# A nanobody against a HicB-like antitoxin

A phenylalanine on a β-strand lay at the centre of this binding site, with side chains from all three nanobody CDRs gathered around it. It belonged to the target, a bacterial protein containing a HicB-like antitoxin domain.

Target sequence: MPHYIAIVHKDDSSAYGISFPDLPGCFSAADGEGEILPNAMEALELYFEDVSDHPAPKGIEEVRAMPQIAADLTSGAYLIAVPYRFNGGKSQRVNITLPKGLLRLIDEEAARRKMTRSAFIGQAAEREVLE

Starting nanobody (VHH): EVQLVESGGGLVQPGGSLTLSCAASGFTFARSIMAWYRQAPGKKRELVAGVIINGHTEYMDSVKGRFTISRDNAKNSVYLQMNSLRAEDTAVYYCAALLGGRNQRWYWGQGTLVTVSS

Predicted structure:
């Protein structure tokens, strides 16, 4: 499974800001540490939604050596490896309506597991349809 | 509700300059990634420039050195200074905001037309 290297920025007033040196315009944002990886993975899915050709990922040492990245790292940014599956697990945006009390419980449990609402709902639904 | 309102578009001659502005409201501006995208007739919307948190910026290759994105968190505004404009820069320019709340989401302005023509 290929991994794209992302760089994560944070200051006192901001959310976590995420970008991919290999993928111009692929951005992600996270309000808490638990959302960094799931949101970055979602950003990759969206970036590649209609794309059949994928750039070969640079390795972490190659990314660290890029001049802009090296400067960012000395200022407190850090790198993560974000997995991407090419097998067509694309997300589709849908609108749903849920009872207010259930939605609250979903969001509370997703937060405990450090998942997005969509990721939690998708995981739960997958469990039910595959059993 | 999130609102993004672009201004500053217009007709300019090749080699000229324009400054686009985007006024944002309805969200905590400092916690967002801000970007400018453009869409020329018959083409897909493409990134022009992004300003990630704390002033870190990214540009598409064709505009590097000519365009500058900046943000002013005190004014909840993002700007695109466009210099040395070329005919291929003709497009509708959109302000965009990425929020990392409960669901990561992009929000878009209405767009402002930039025409580079003699």
């Amino acid at each position: 499974m290929p991994h794209y290297i992302a760089i994560v920025h944070k200051d006192d007033s901001s959310a976590y800001g995420i970008s991919f040196p290999d993928l111009p315009g692929c951005f992600s944002a996270a309000d808490g540490e638990g959302e960094i990886l799931p949101n970055a993975m979602e950003a990759l899915e969206l970036y590649f939604e209609d794309v059949s050709d994928h750039p070969a990922p640079k390795g972490i040492e190659e990314v660290r050596a890029m001049p802009q990245i090296a400067a960012d790292l000395t200022s407190g940014a850090y790198l993560i490896a974000v997995p991407y599956r090419f097998n067509g697990g694309k997300s589709q945006r849908v609108n749903i309506t849920l009872p207010k009390g259930l939605l609250r419980l979903i969001d509370e449990e997703a937060a405990r597991r450090k998942m997005t609402r969509s990721a939690f709902i998708g995981q739960a639904a997958e469990r039910e349809v595959l059993e | 509700e999130v609102q993004l309102v672009e201004s500053g578009g217009g007709l300019v001659q090749p080699g000229g300059s324009l400054t686009l502005s985007c006024a944002a409201s309805g969200f905590t501006f400092a916690r967002s990634i801000m970007a400018w995208y453009r869409q020329a007739p018959g083409k897909k919307r493409e990134l022009v420039a992004g300003v990630i948190i704390n002033g870190h910026t990214e540009y598409m290759d064709s505009v590097k050195g000519r365009f500058t994105i900046s943000r002013d968190n005190a004014k909840n505004s993002v700007y695109l200074q466009m210099n040395s404009l070329r005919a291929e820069d003709t497009a509708v320019y959109y302000c965009a905001a990425l929020l990392g709340g409960r669901n990561q989401r992009w929000y878009w302005g209405q767009g402002t037309l930039v025409t580079v023509s003699s």

Residues are numbered sequentially along each chain, not by an antibody scheme. All structures and binding outcomes here were computed rather than measured.

That phenylalanine, target F27, initially touched binder I33, L47, I52, E58, L98 and W106. To one side, CDR1 and CDR2 met the target loop carrying S14 and A15. To the other, CDR3 reached target D31 and the helical residues N39 and E42. Each variant was built on the current lead, at first the starting nanobody.

## G50→M

The G50→M variant was predicted to reduce affinity and was discarded. In CDR2, glycine had only grazed target F27, whereas methionine packed against it. However, binder I33 lost its own contact with that ring, while binder L47 and I53 lost target G25 and Y16, respectively. The added bulk probably displaced neighbours that already fitted well.

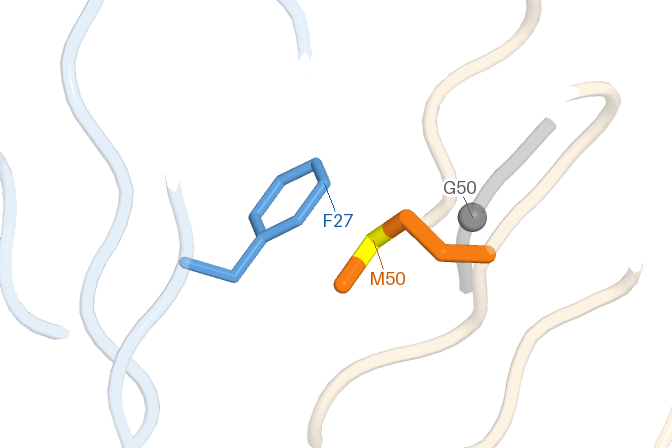
G50→M beside target F27, with the old side chain in gray, the new one in orange and the target in blue. Throughout, dashed lines are the polar contacts of just the one model drawn; the text goes by what most predictions agree on, which may be fewer bonds.

## I53→P

Under I53→P, predicted affinity went up, and this variant became the current lead. The CDR2 isoleucine had rested against target S14, A15, Y16 and G17, while proline only brushed S14, A15 and G17. Lighter contact does not explain the gain. Proline restricts the backbone, so it may have held the loop in a suitable shape.

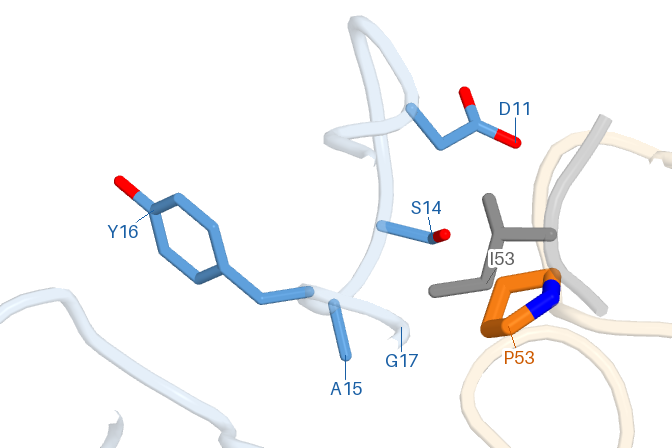
I53→P with target D11, S14, A15, Y16 and G17.

## G50→D and H56→N

Taken together, G50→D and H56→N were expected to bind far less tightly than the current lead, and both were dropped. Binder G50 had lain near target F27, and H56 against target H9, but the variant could not be placed reliably. Burying a carboxylate beside an aromatic ring could be costly, although the two CDR2 substitutions were not separated.

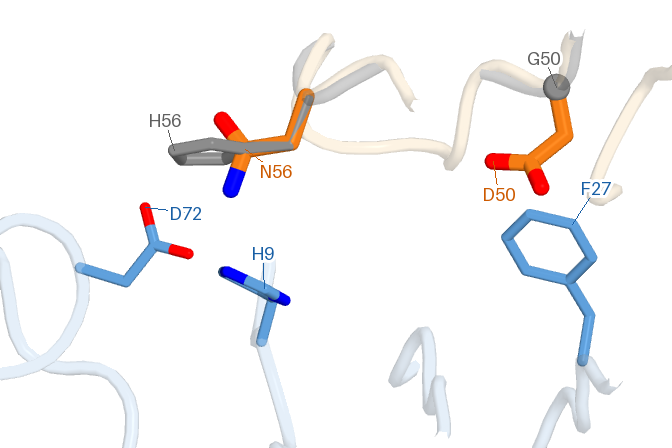
G50→D and H56→N laid onto the earlier design's pose, with target H9, F27 and D72.

## L98→V

L98→V amounted to a predicted setback, so leucine stayed. From CDR3, it had reached target F27 and S28, whereas valine kept no consistent contact. Valine is also hydrophobic, but it was apparently too short to reach the strand.

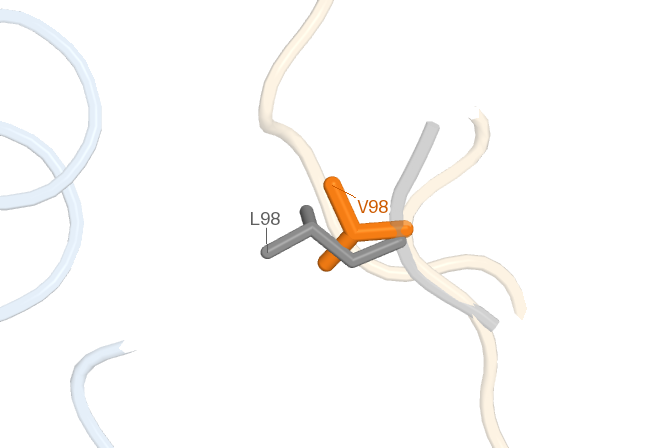
L98→V, with the old binder laid onto the new pose and no target residue close enough to draw.

## L98→S and G101→H

With L98→S and G101→H applied, modelled binding weakened sharply, and neither was kept. Serine gave up leucine's packing against target F27 and S28. Histidine skimmed target A29, D31 and N39 without the hydrogen bond that glycine's backbone had made to N39. The backbone pairing of binder G100 with target D31 also disappeared. Either substitution could have unsettled CDR3.

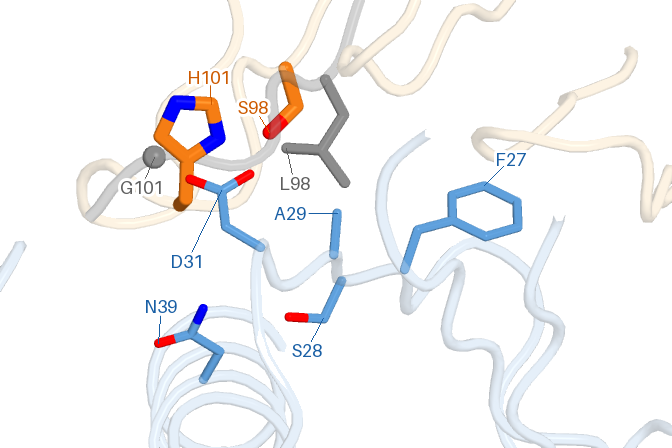
L98→S and G101→H with target F27, S28, A29, D31 and N39.

## A30→S

The A30→S variant was computed to be affinity-neutral and was not adopted. Neither residue at this CDR1 position engaged the target steadily, which probably explains the tolerance. A hydrogen bond appeared between binder H56 and target D72, without evident benefit.

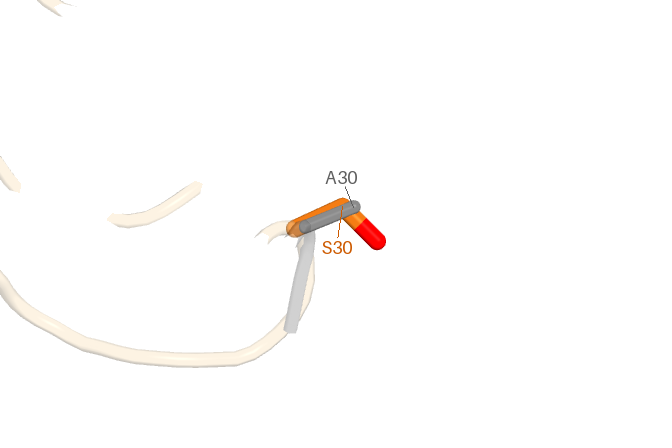
A30→S, with no target residue near enough to draw.

## R102→K

Under R102→K, predicted affinity held steady, and arginine remained. Both positively charged side chains made only glancing contact from CDR3 with target N39 and E42. Binder N54 gained packing against target H9, but the exchange itself preserved both the charge and the loose fit.

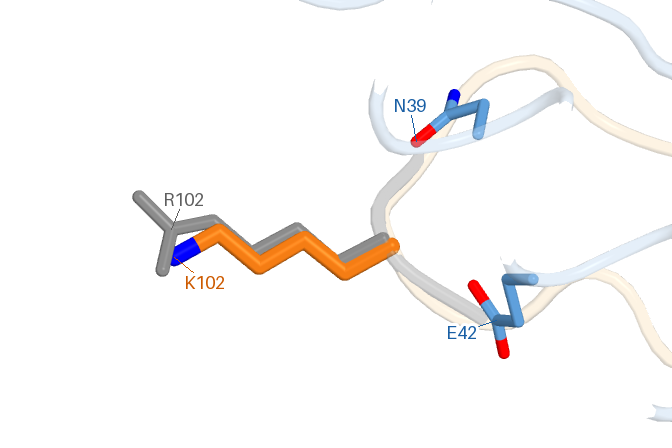
R102→K near target N39 and E42.

## I52→S

Taken alone, I52→S was expected to leave binding far weaker than in the current lead, and it was rejected. This CDR2 isoleucine had covered target H9, G17 and F27, while serine scarcely reached G17. Contacts also shifted elsewhere, with binder I33 losing target A29 and binder L98 losing target S28. A small polar group seemed a poor substitute for a hydrophobic side chain spanning these strands.

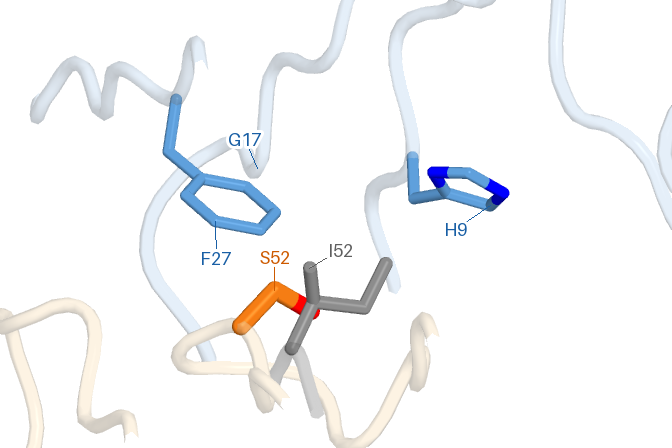
I52→S with target H9, G17 and F27.

## P53→T

P53→T came out as a neutral change in the predictions, so proline stayed. In place of proline's light contacts, threonine formed a hydrogen bond to the backbone of target A15, and binder N54 gained one to target H9. New hydrogen bonds must repay the cost of stripping water from their partners, which may be why these brought no net gain.

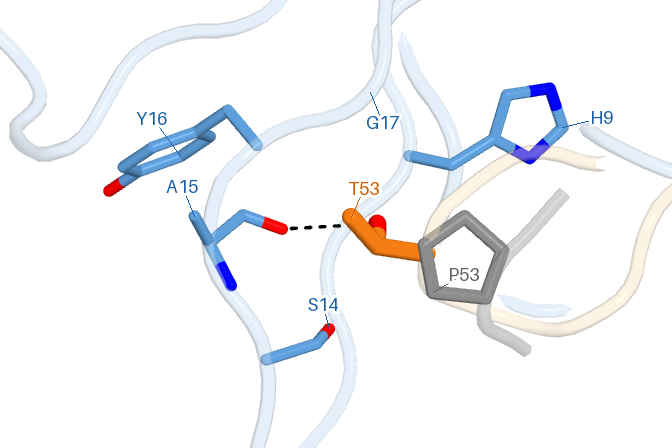
P53→T with target H9, S14, A15, Y16 and G17.

## R102→S

When R102→S was applied, modelled binding persisted about unchanged, and the current lead stood. Serine retained a faint contact with target E42 but none with N39, suggesting that arginine contributed little at this stage. Binder G100 also lost its backbone hydrogen bond to target D31, so that loss was tolerable here.

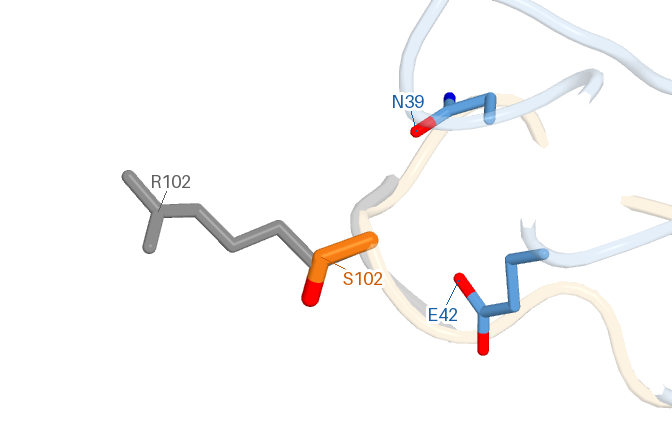
R102→S near target N39 and E42.

## Q104→H

The Q104→H variant was predicted to reduce affinity greatly and was set aside. In CDR3, glutamine had hydrogen-bonded to target S28 and the backbone of A29 while lying against N39 and E42. Histidine bonded to S28 and E42 and added packing on target A43, but missed the A29 backbone. Binder G100 and G101 also lost their backbone bonds to target D31 and N39. The rigid ring probably could not reproduce glutamine's geometry without disturbing the loop.

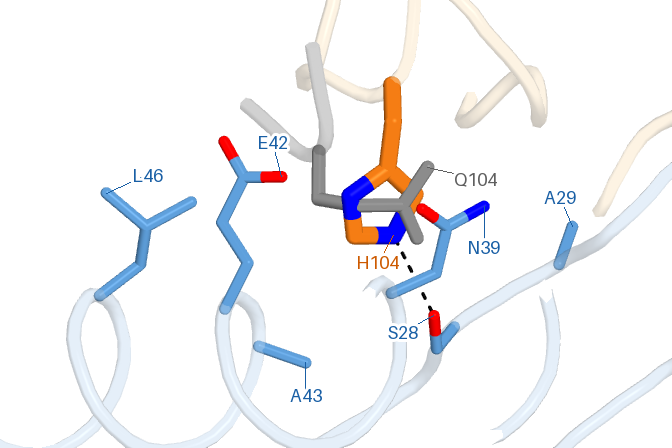
Q104→H with target S28, A29, N39, E42, A43 and L46.

## I33→L

Under I33→L, predicted affinity fell steeply, and isoleucine was retained. It had stretched from CDR1 across target F27, S28 and A29, whereas leucine touched only F27. Despite some new contacts elsewhere, binder I52 lost target F27, and binder E58 and G100 lost hydrogen bonds to the target backbone. Since the two residues are isomers, the likely cause was shape: leucine branches farther from the backbone and may have jostled its neighbours.

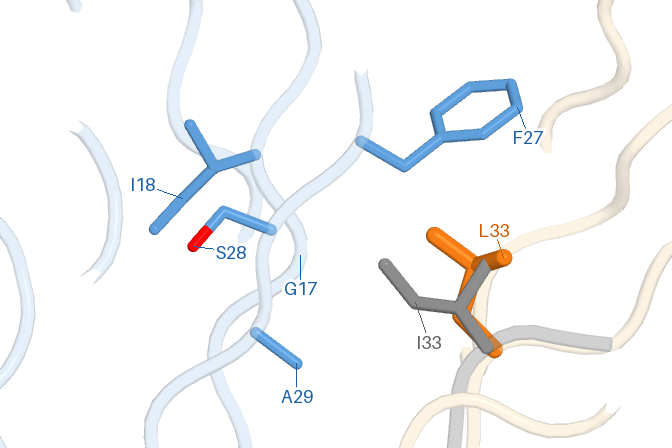
I33→L with target G17, I18, F27, S28 and A29.

## L98→H and R105→L

As a pair, L98→H and R105→L were expected to give much looser binding than the current lead, and neither was carried forward. Binder L98 had packed against target F27 and S28, while R105 had touched target L46 and formed a salt bridge with E49. No dependable binding geometry emerged for the variant. Added polarity near F27 and the removal of a positive charge were both plausible causes.

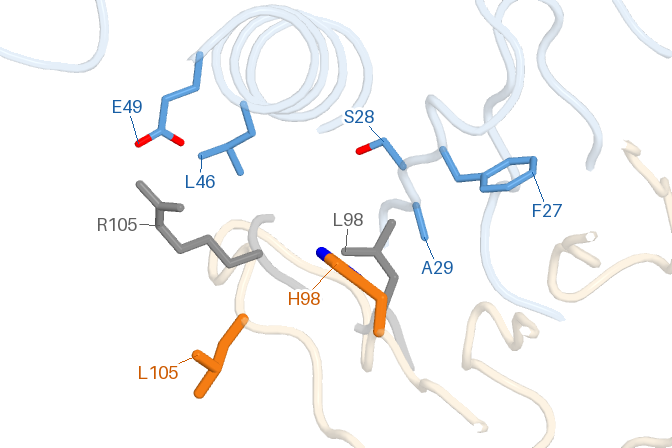
L98→H and R105→L with target F27, S28, A29, L46 and E49.

## I33→V and N103→G

I33→V with N103→G amounted to a predicted improvement, and both joined P53 in the current lead. Valine kept target F27 but gave up S28 and A29. In CDR3, asparagine had hardly touched target E42, whereas glycine hydrogen-bonded to it through the backbone. Binder P53, N54 and R102 gained packing on target G17, H9 and P38, respectively.

Valine preserves isoleucine's β-branching, and glycine may have let CDR3 settle against the helix. Neither substitution was tested alone, so the credit cannot be divided.

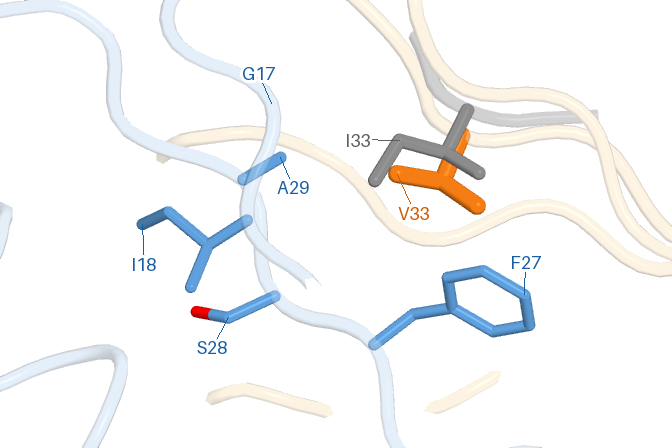
I33→V with target G17, I18, F27, S28 and A29.

## L98→W

When L98→W was applied, modelled binding weakened greatly, so leucine again stayed. Tryptophan hydrogen-bonded to target S28 and packed against S28, A29 and L46, but lost leucine's contact with F27. Binder G100 lost its backbone bonds to target D31 and N39, and binder G101 its bond to N39. The large indole may have levered CDR3 out of place.

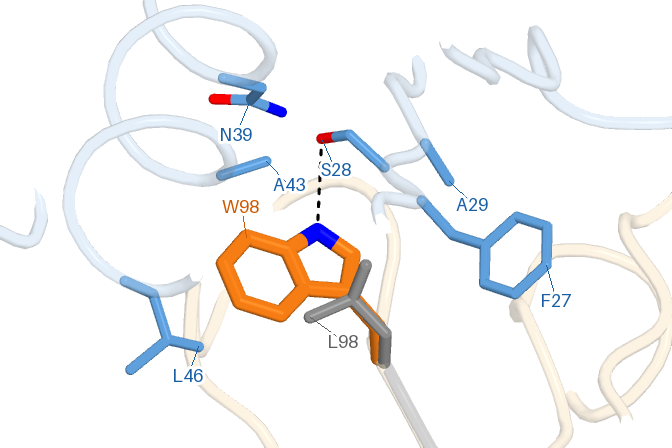
L98→W with target F27, S28, A29, N39, A43 and L46.

## W106→Y

The W106→Y variant was computed to be affinity-reducing and was not kept. Tryptophan, late in CDR3, had leaned on target F27, while tyrosine met target L46 instead. Aromatic character alone appeared insufficient, perhaps because the larger indole was needed to reach F27.

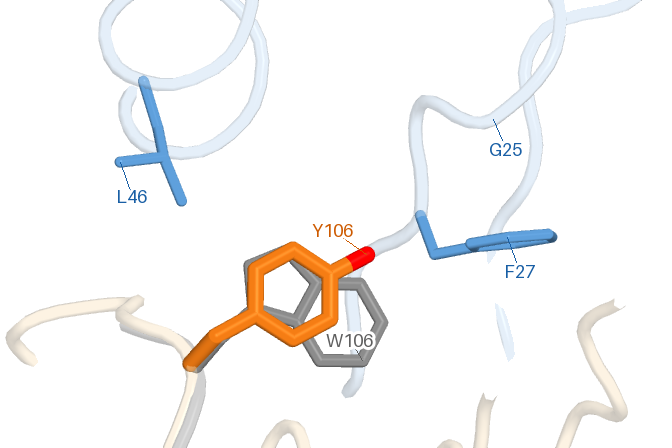
W106→Y with target G25, F27 and L46.

## I52→F

Under I52→F, predicted affinity rose, and the variant became the current lead. Phenylalanine kept isoleucine's contacts with target H9, G17 and F27 and added I18 and S19. Binder V33 gained target A29, N54 gained target K10, and P53 moved from target G17 to Y16, although binder E58 lost its bond to the target G25 backbone. Because target G17 has no side chain, it probably left room for a flat ring to lie across the strands.

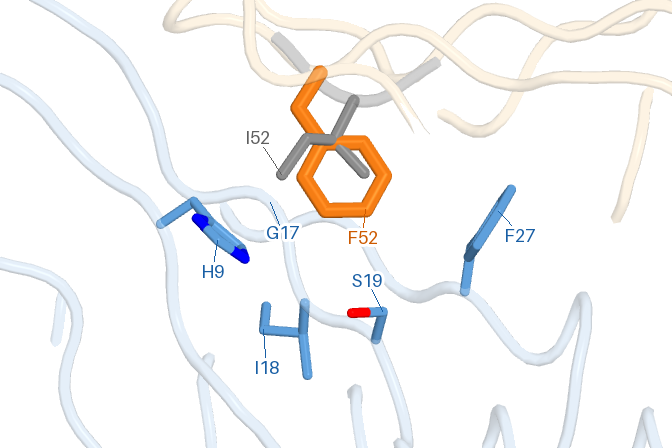
I52→F with target H9, G17, I18, S19 and F27.

## P53→Y

On its own, P53→Y was expected to make binding far weaker than in the current lead, and it was rejected. Proline had by now nestled against target A15 and Y16, whereas tyrosine lay on the target loop at S13 and S14. Binder F52 lost target S19, V33 lost target A29, and R31 lost its bond to the target D31 backbone. The ring was probably too bulky for this position.

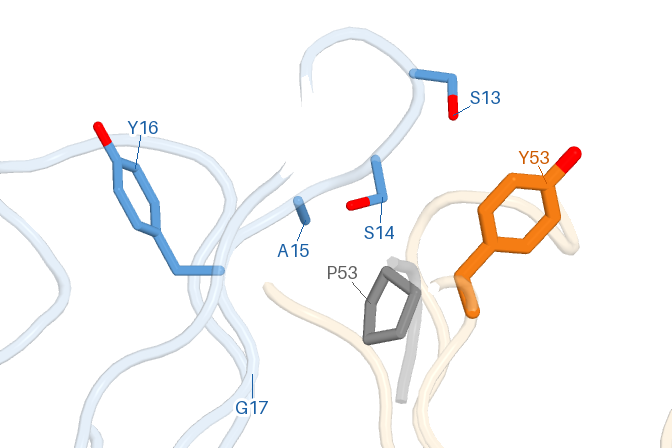
P53→Y with target S13, S14, A15, Y16 and G17.

## The final design

The best design combined I33→V, I52→F, I53→P and N103→G. It was predicted to bind far better than the starting nanobody, and its interface was modelled with confidence.

Final sequence: EVQLVESGGGLVQPGGSLTLSCAASGFTFARSVMAWYRQAPGKKRELVAGVFPNGHTEYMDSVKGRFTISRDNAKNSVYLQMNSLRAEDTAVYYCAALLGGRGQRWYWGQGTLVTVSS

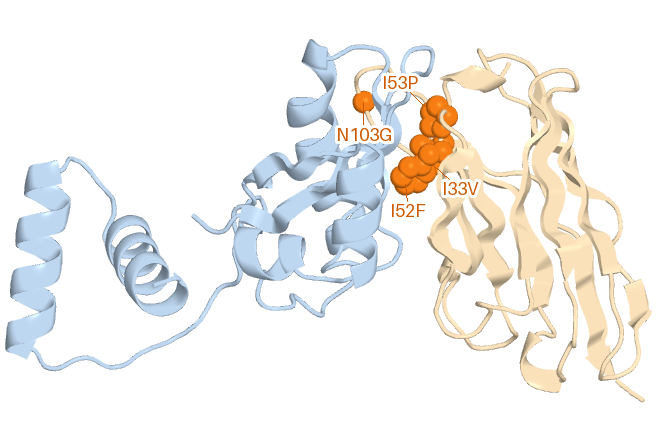
The final complex, with the target in pale blue, the binder in pale orange and the side chains changed from the start as orange spheres.

## What this target wants from a binder

The predictions favored a closely fitted hydrophobic collar around target F27, including binder V33, L47, F52, L98 and W106. Position 52 did best with an aromatic ring, 98 with leucine's intermediate size, and 106 with tryptophan. Position 33 suited β-branched isoleucine or valine, 50 was best left as glycine, and 53 preferred compact proline or threonine.

Toward the target helix, the predictions favored a polar network. Binder Q104 bonded to target S28 and the A29 backbone, while glycines at 100, 101 and 103 offered backbone hydrogen bonds to target D31, N39 and E42. The benefit of G103 was seen only together with V33. Binder positions 30 and 102 tolerated the substitutions tried.

The predictions disfavored added bulk at binder positions 50, 53 and 98, smaller side chains at 52, 98 and 106, leucine at 33 and histidine at 104. New contacts tended not to pay when they came at the expense of the packing around target F27 or of several CDR3 hydrogen bonds at once.